# Shaping a minibinder against a bacterial MPN domain

A leucine in a loop of the target, a bacterial MPN domain-containing protein, offers a binder both a hydrophobic side chain to lean on and a backbone open to hydrogen bonding. The starting 67-residue minibinder lays an extended loop across it, between a target helix and the neighbouring strands. All structures and outcomes here are computed predictions, with no experimental check.

Target sequence: MNNKEISLPRKLTNQLLHLAQLSPDAEVCGLIGADNQGMPVSCYPVENSATTPENRFLLDASQQIEAMRQIRDKGETLFAIYHSHPHSPAQPSPTDIKEASYPDALHLIISLNTKGVLELRGFKIAGQSAEEVELNLIEA

Starting binder: QPYPPYRPYLLRKGKLRIFFPEDGYVEIPDKYGEKVLEVINKIYEKDKNKIATKEEVEKILEEIKKQ

Co-folded model of the target and the binder:
């Protein structure tokens, strides 16, 4: 049984946690690009255009298209989609699963709900289901 | 409004590890996990500018082990 562990650079992980903490009452979201070695290296924040951003996210369409263009132009690939949960656990909601785009990408969820210790979890979401992946921190 | 400092964080699946922005992690045995997080949360609720360091989390774990 293969247990795949996904490596995240500490610098990128810190950036994601920082962005989430700057928005304690509204979900943030965006895309992450990987370099030609498959290492996640670039964060592309995207405006959350959801009507109720306190518990929903919707990637702004024009910014999502622009981020995907930048990923392609830099020779990157889409590594992950991220969003934050200001007041809920780092688990995908039924809506997150139902509305997931990019079934081949990792979904990273940052939770601020645990107060003094933030939580970051990763999932593959496809076919109306989610499978959690193990994350590890590396010094890159 | 002041910017919150970076807080420690955990990556979930498997063992409980609490990571720090500049300084590694502390691995917490499963049987102590909830107590360690409860203590860290109480510290944060008392003073939102006081962020537990790696050394403080290690001390918390050792104190809980003595109980």
């Amino acid at each position: 049984m293969n247990n795949k562990e996904i490596s995240l650079p500490r610098k990128l992980t810190n950036q994601l946690l920082h962005l989430a903490q700057l928005s304690p009452d509204a979900e943030v979201c965006g895309l992450i690009g990987a370099d030609n070695q498959g290492m996640p290296v670039s964060c592309y924040p995207v405006e959350n255009s959801a009507t109720t951003p306190e518990n929903r996210f919707l990637l702004d369409a024009s910014q999502q298209i622009e981020a995907m263009r930048q990923i392609r132009d830099k020779g990157e690939t889409l590594f992950a989609i991220y969003h934050s949960h200001p007041h809920s656990p780092a688990q995908p909601s039924p809506t997150d699963i139902k509305e997931a785009s990019y079934p081949d990408a990792l979904h990273l969820i940052i939770s601020l709900n645990t107060k003094g210790v933030l939580e970051l979890r990763g999932f593959k979401i496809a076919g109306q289901s989610a499978e959690e992946v193990e994350l590890n921190l590396i010094e890159a | 409004q002041p910017y919150p400092p970076y807080r420690p964080y955990l990556l979930r699946k498997g063992k409980l590890r609490i990571f720090f922005p500049e300084d590694g992690y502390v691995e917490i045995p499963d049987k102590y996990g909830e107590k360690v997080l409860e203590v860290i949360n109480k510290i944060y609720e008392k003073d939102k500018n006081k962020i537990a360091t790696k050394e403080e989390v290690e001390k918390i774990l050792e104190e809980i082990k003595k109980q």

That leucine is target L118. Each mutant is built from, and compared with, the incumbent, meaning the best design so far.

## 1. P5L and L11F

What happens when the binder's extended loop takes P5L and L11F? Predicted affinity rises sharply, and this mutant becomes the incumbent. P5 only grazes target Q21, whereas L5 rests against N14, L17 and H18 on the target helix. F11 keeps leucine's contacts with target L120 and L135 and adds N136 and L137. Both changes plausibly bury more hydrophobic surface, but their contributions cannot be separated.

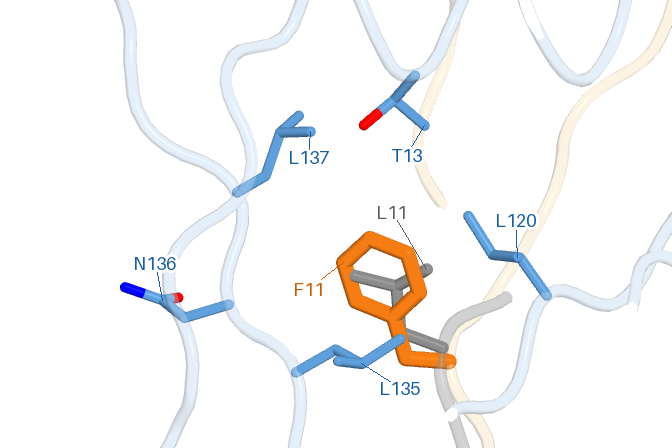
L11F, with the old side chain in gray, the new in orange, and target T13, L120, L135, N136 and L137 in blue. Only one of the repeated predictions is pictured each time, with dashes for its possible hydrogen bonds; the discussion ignores those that don't recur across predictions.

## 2. Y3K

How does Y3K, near the binder's N-terminus, fare? Predicted binding is essentially unchanged, so the incumbent stays. Y3 hydrogen-bonds to target Q15 and lies against Q15 and H18, while lysine finds no lasting partner. The tyrosine's contacts therefore seem dispensable in this design.

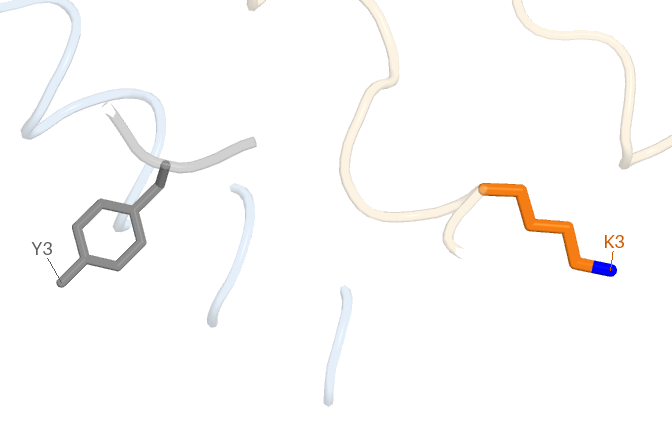
Y3K, with the old binder superimposed on the new pose and no target residue near enough to draw.

## 3. Y9F and L10I

Do Y9F and L10I, in the middle of the loop, matter? Predicted affinity increases, and both are carried forward. F9 retains tyrosine's contacts with target T13, L17 and L118 and also reaches L137. I10, like leucine, touches target V117 and E119 and pairs its backbone with L118 and L120. Shedding a hydroxyl may suit the largely nonpolar patch, though neither change is tested alone.

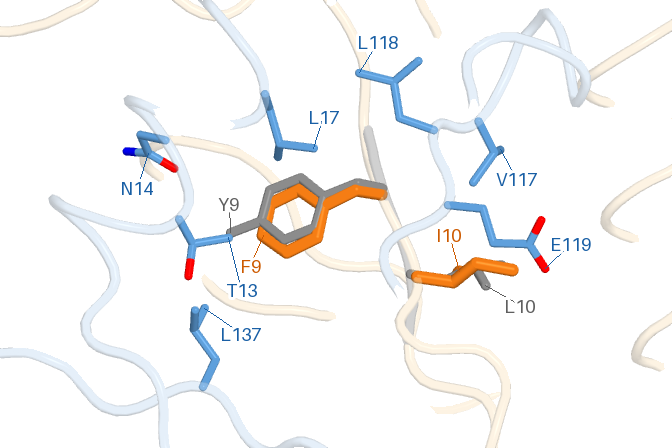
Y9F and L10I among target T13, L17, V117, L118, E119 and L137.

## 4. R7W

What does R7W do in the same loop? Predicted binding is improved, giving a new incumbent. Arginine hydrogen-bonds to target Q21 and the K115 backbone. Tryptophan gives up those bonds, stays against target K115, G116 and L118, and adds L112 and V117. Its broad ring probably covers this target loop well enough to outweigh the lost polar contacts.

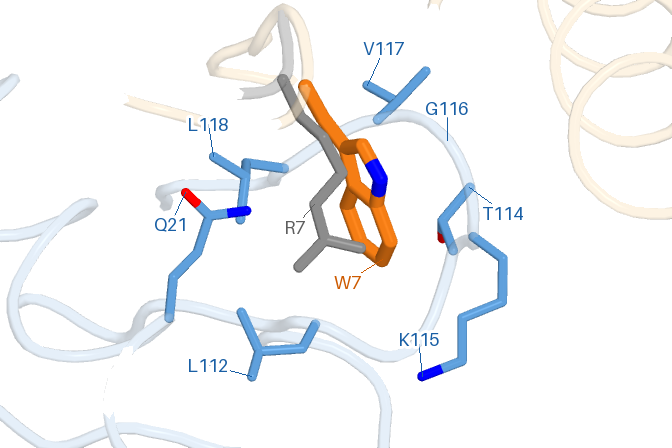
R7W beside target Q21, L112, K115, G116, V117 and L118.

## 5. E22I and E55K

What follows from E22I, in a binder loop, with E55K, in the second helix? Predicted affinity falls steeply, and neither is kept. E22 merely brushes target R10, and I22 forms a backbone hydrogen bond to it, while binder P21 loses its own. Position 55 has no stable target contact either way. These small differences do not explain the drop.

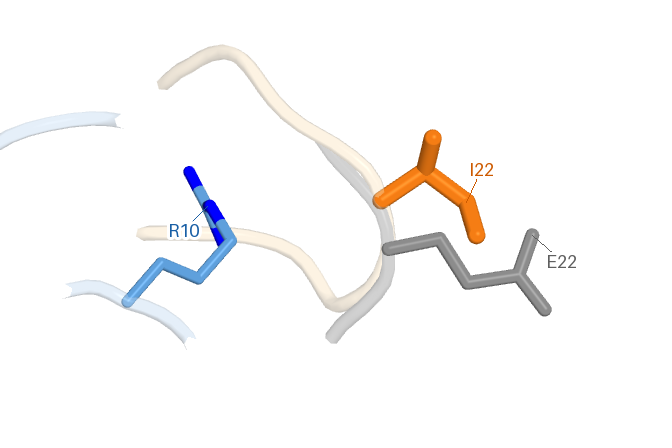
E22I next to target R10.

## 6. D30E and V36I

How do D30E and V36I in the binder's first helix compare? The predicted effect is strongly negative, so the incumbent stands. Neither position engages the target, before or after. Binder Y3 loses packing on the target helix, but Y3K suggests that this alone costs little. An effect on the binder's own fold is possible.

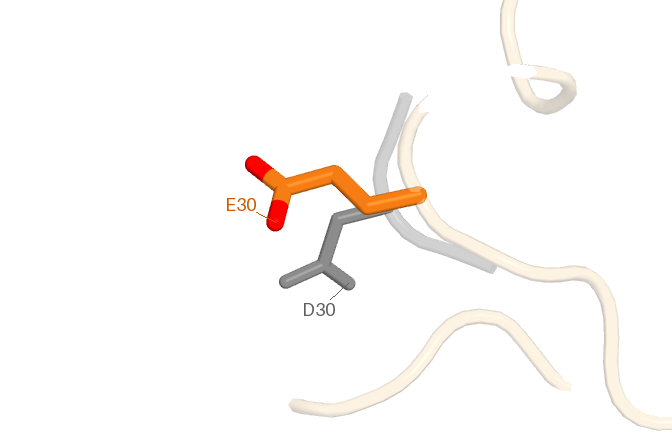
D30E, with no target residue within drawing distance.

## 7. L37M

Does L37M, also in the first helix, make a difference? Predicted affinity is much lower, and leucine stays. Both side chains touch target V117. Elsewhere, binder P4 lets go of target H18 and binder R17 gains a hydrogen bond to target N136. Flexible methionine may seat the helix differently, but the local contact offers no explanation.

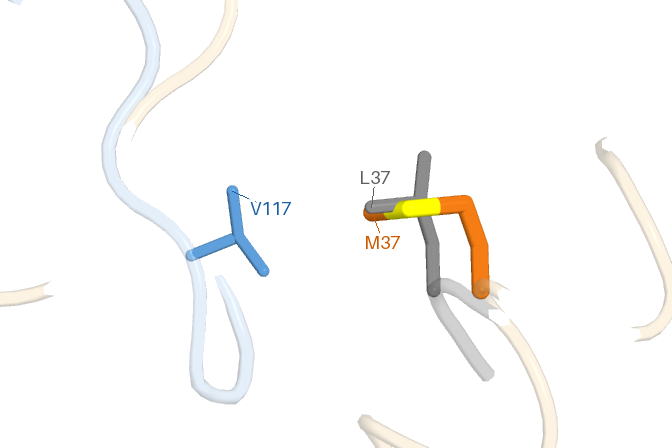
L37M beside target V117.

## 8. F11H

What if F11H puts a different ring in the extended loop? Predicted binding is greatly reduced, and the change is dropped. F11 nestles among target T13, L120, L135, N136 and L137. Histidine instead hydrogen-bonds to target E119 and R121, and the binder shifts position. The smaller, polar ring seems poorly suited to the leucine-rich patch, and its new bonds apparently do not compensate.

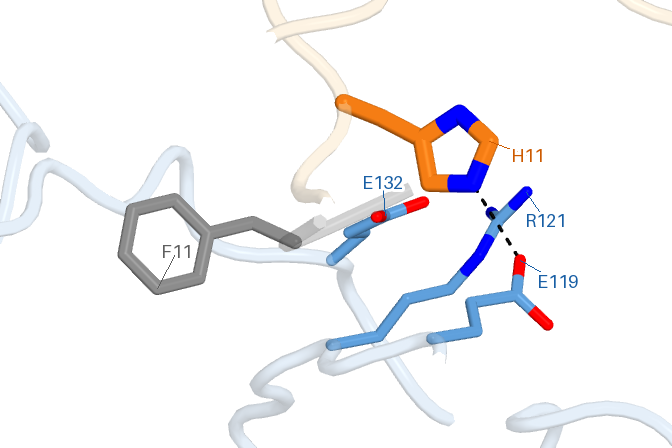
F11H with target E119, R121 and E132, the old binder superimposed on the new pose.

## 9. L16I

How does the binder respond to L16I, another loop change? Predicted affinity decreases markedly, leaving the incumbent in place. Neither residue holds a target contact, yet binder P4 loses its hydrogen bond to target H18, and binder L5 leaves target L17. Isoleucine branches closer to the backbone and may reshape the loop.

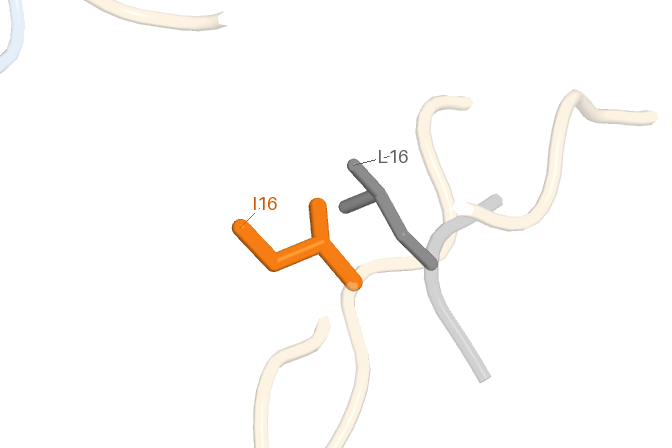
L16I, with no target residue close enough to show.

## 10. E22K

What does reversing a loop charge with E22K do? Predicted affinity holds about level, and the change is not adopted. Lysine, like glutamate, only skims target R10, so the charge here appears to matter little. Binder D23 no longer sits near the like-charged target E139, with no evident benefit.

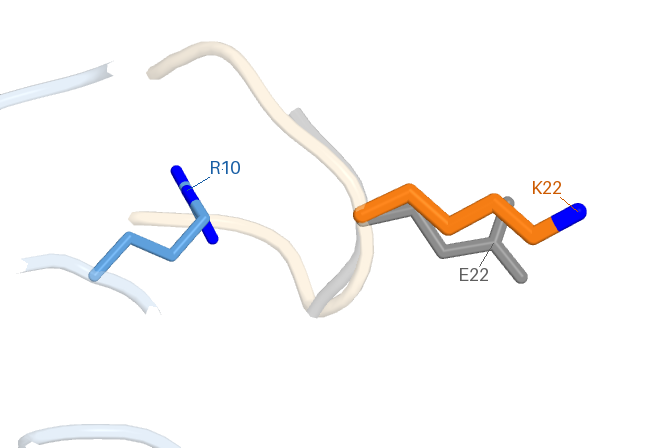
E22K near target R10.

## 11. L16I and E22I

How do the loop changes L16I and E22I behave together? Predicted affinity is far lower, and both are discarded. In the incumbent, L16 has no stable target contact and E22 hardly reaches target R10. The mutant cannot be placed reliably, so its contacts are unknown. L16I is already costly alone, which leaves the role of E22I unclear.

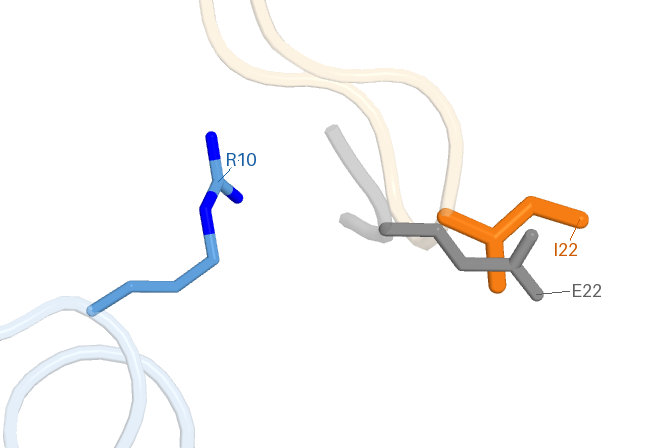
E22I and target R10, with the mutant superimposed on the incumbent's pose.

## 12. P8L and I10K

What comes of P8L and I10K in the extended loop? Predicted affinity falls a long way, and the incumbent remains. The P8 backbone bonds to target L118, and the I10 backbone to L118 and L120. No dependable arrangement emerges for the mutant. Losing proline's rigidity, or placing a charge against target V117, could upset this pairing.

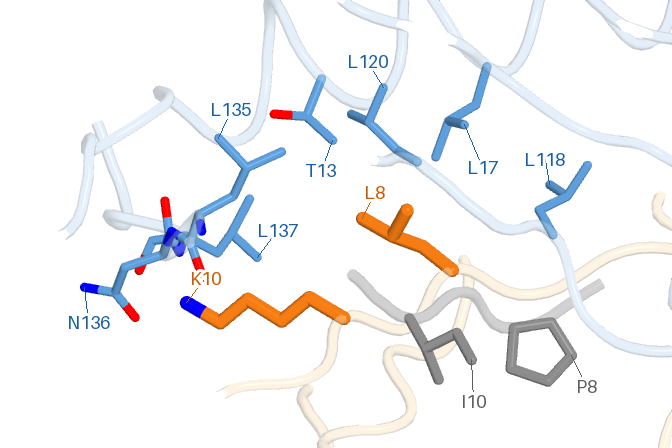
P8L and I10K superimposed on the incumbent's pose, with target T13, L17, L118, L120, L135 and L137.

## 13. P4A and L5K

How do P4A and L5K fare opposite the target helix? Predicted binding is reduced, so neither is retained. A4 still touches target H18 but lacks proline's backbone hydrogen bond to it. K5 keeps none of leucine's packing on target N14, L17, H18 and L118. Lost hydrophobic contact is a likely cause, though P4A may contribute.

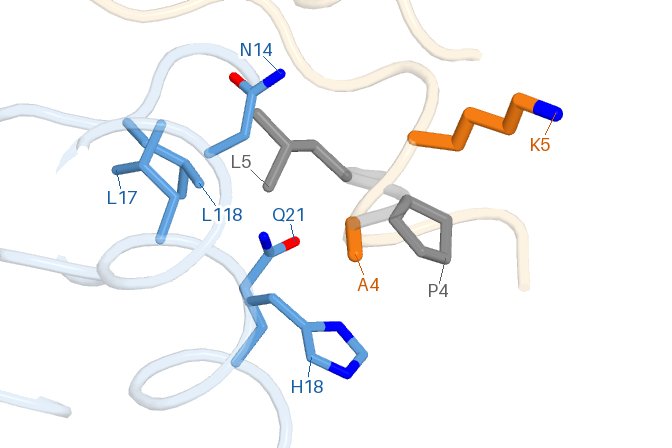
P4A and L5K with target N14, L17, H18, Q21 and L118.

## 14. I10W and D23Y

What is the result of the loop changes I10W and D23Y? Predicted affinity decreases greatly, and the mutant is set aside. W10 preserves isoleucine's backbone bonds and its contacts with target V117 and E119. Y23 removes a negative charge near target E139 and grazes R10. Binder Y3 and P4 lose contacts with the target helix, perhaps because of added bulk, but the cause is uncertain.

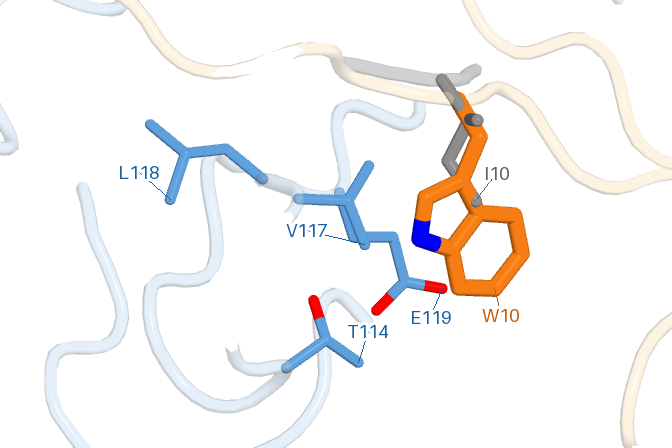
I10W beside target T114, V117, L118 and E119.

## 15. K13T and F19R

What about K13T in the loop with F19R in the binder's first strand? The predicted effect is large and negative, and neither is kept. K13 lies along target E132, V133 and E134, and F19 covers target L137. The mutant's placement is unresolved. Threonine may forfeit attraction to the glutamates, and arginine may be a poor partner for the leucine.

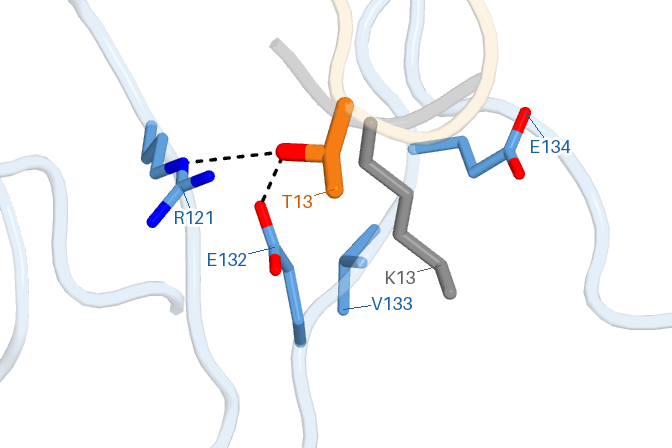
K13T with target R121, E132, V133 and E134.

## 16. L5F and R12Y

How does the extended loop respond to L5F and R12Y? Predicted affinity falls sharply, so the incumbent holds. L5 fits against the target helix, while R12 forms a salt bridge with target E119 and touches R121. The mutant yields no trustworthy pose. Tyrosine cannot make that salt bridge and phenylalanine may crowd the helix, so either could be responsible.

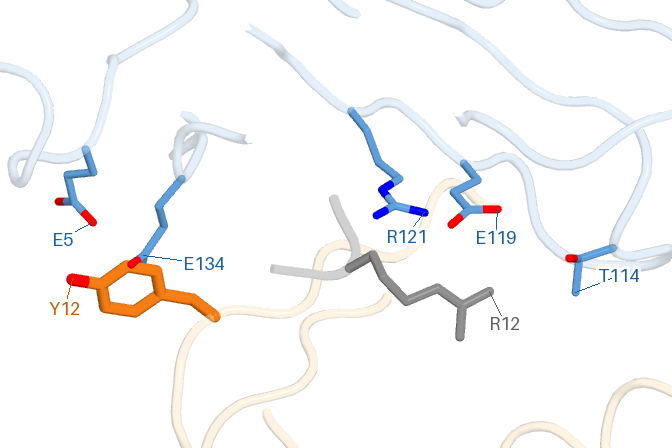
R12Y superimposed on the incumbent's pose, with target E5, T114, E119, R121 and E134.

## The resulting design

The best design is mutant 4, carrying P5L, R7W, Y9F, L10I and L11F. Its predicted affinity is much higher than the starting binder's, and its interface is modelled with confidence.

Final binder: QPYPLYWPFIFRKGKLRIFFPEDGYVEIPDKYGEKVLEVINKIYEKDKNKIATKEEVEKILEEIKKQ

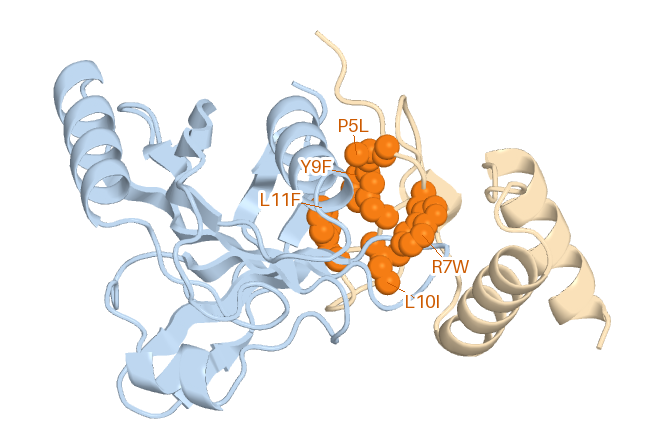
The final complex, with the target pale blue, the binder pale orange and the changed side chains as orange spheres.

## What this target wants

The predictions favor an extended binder loop whose backbone, at P8 and I10, pairs with target L118 and L120. Around it they favor hydrophobic side chains: leucine at 5 against the target helix, tryptophan at 7 over target L112 and V117, and phenylalanines at 9 and 11 on the leucine-rich surface. The best design also keeps binder R12 and K13 beside target glutamates, binder F19 on target L137, and binder L37, I40 and Y44 along target K115 to V117.

The predictions disfavor histidine at binder position 11 and, on the weaker evidence of paired changes, positive charge at 5, 10 or 19 and large rings at 5, 10 or 12. Conservative changes deserve caution too, since L16I and L37M each greatly lower predicted affinity.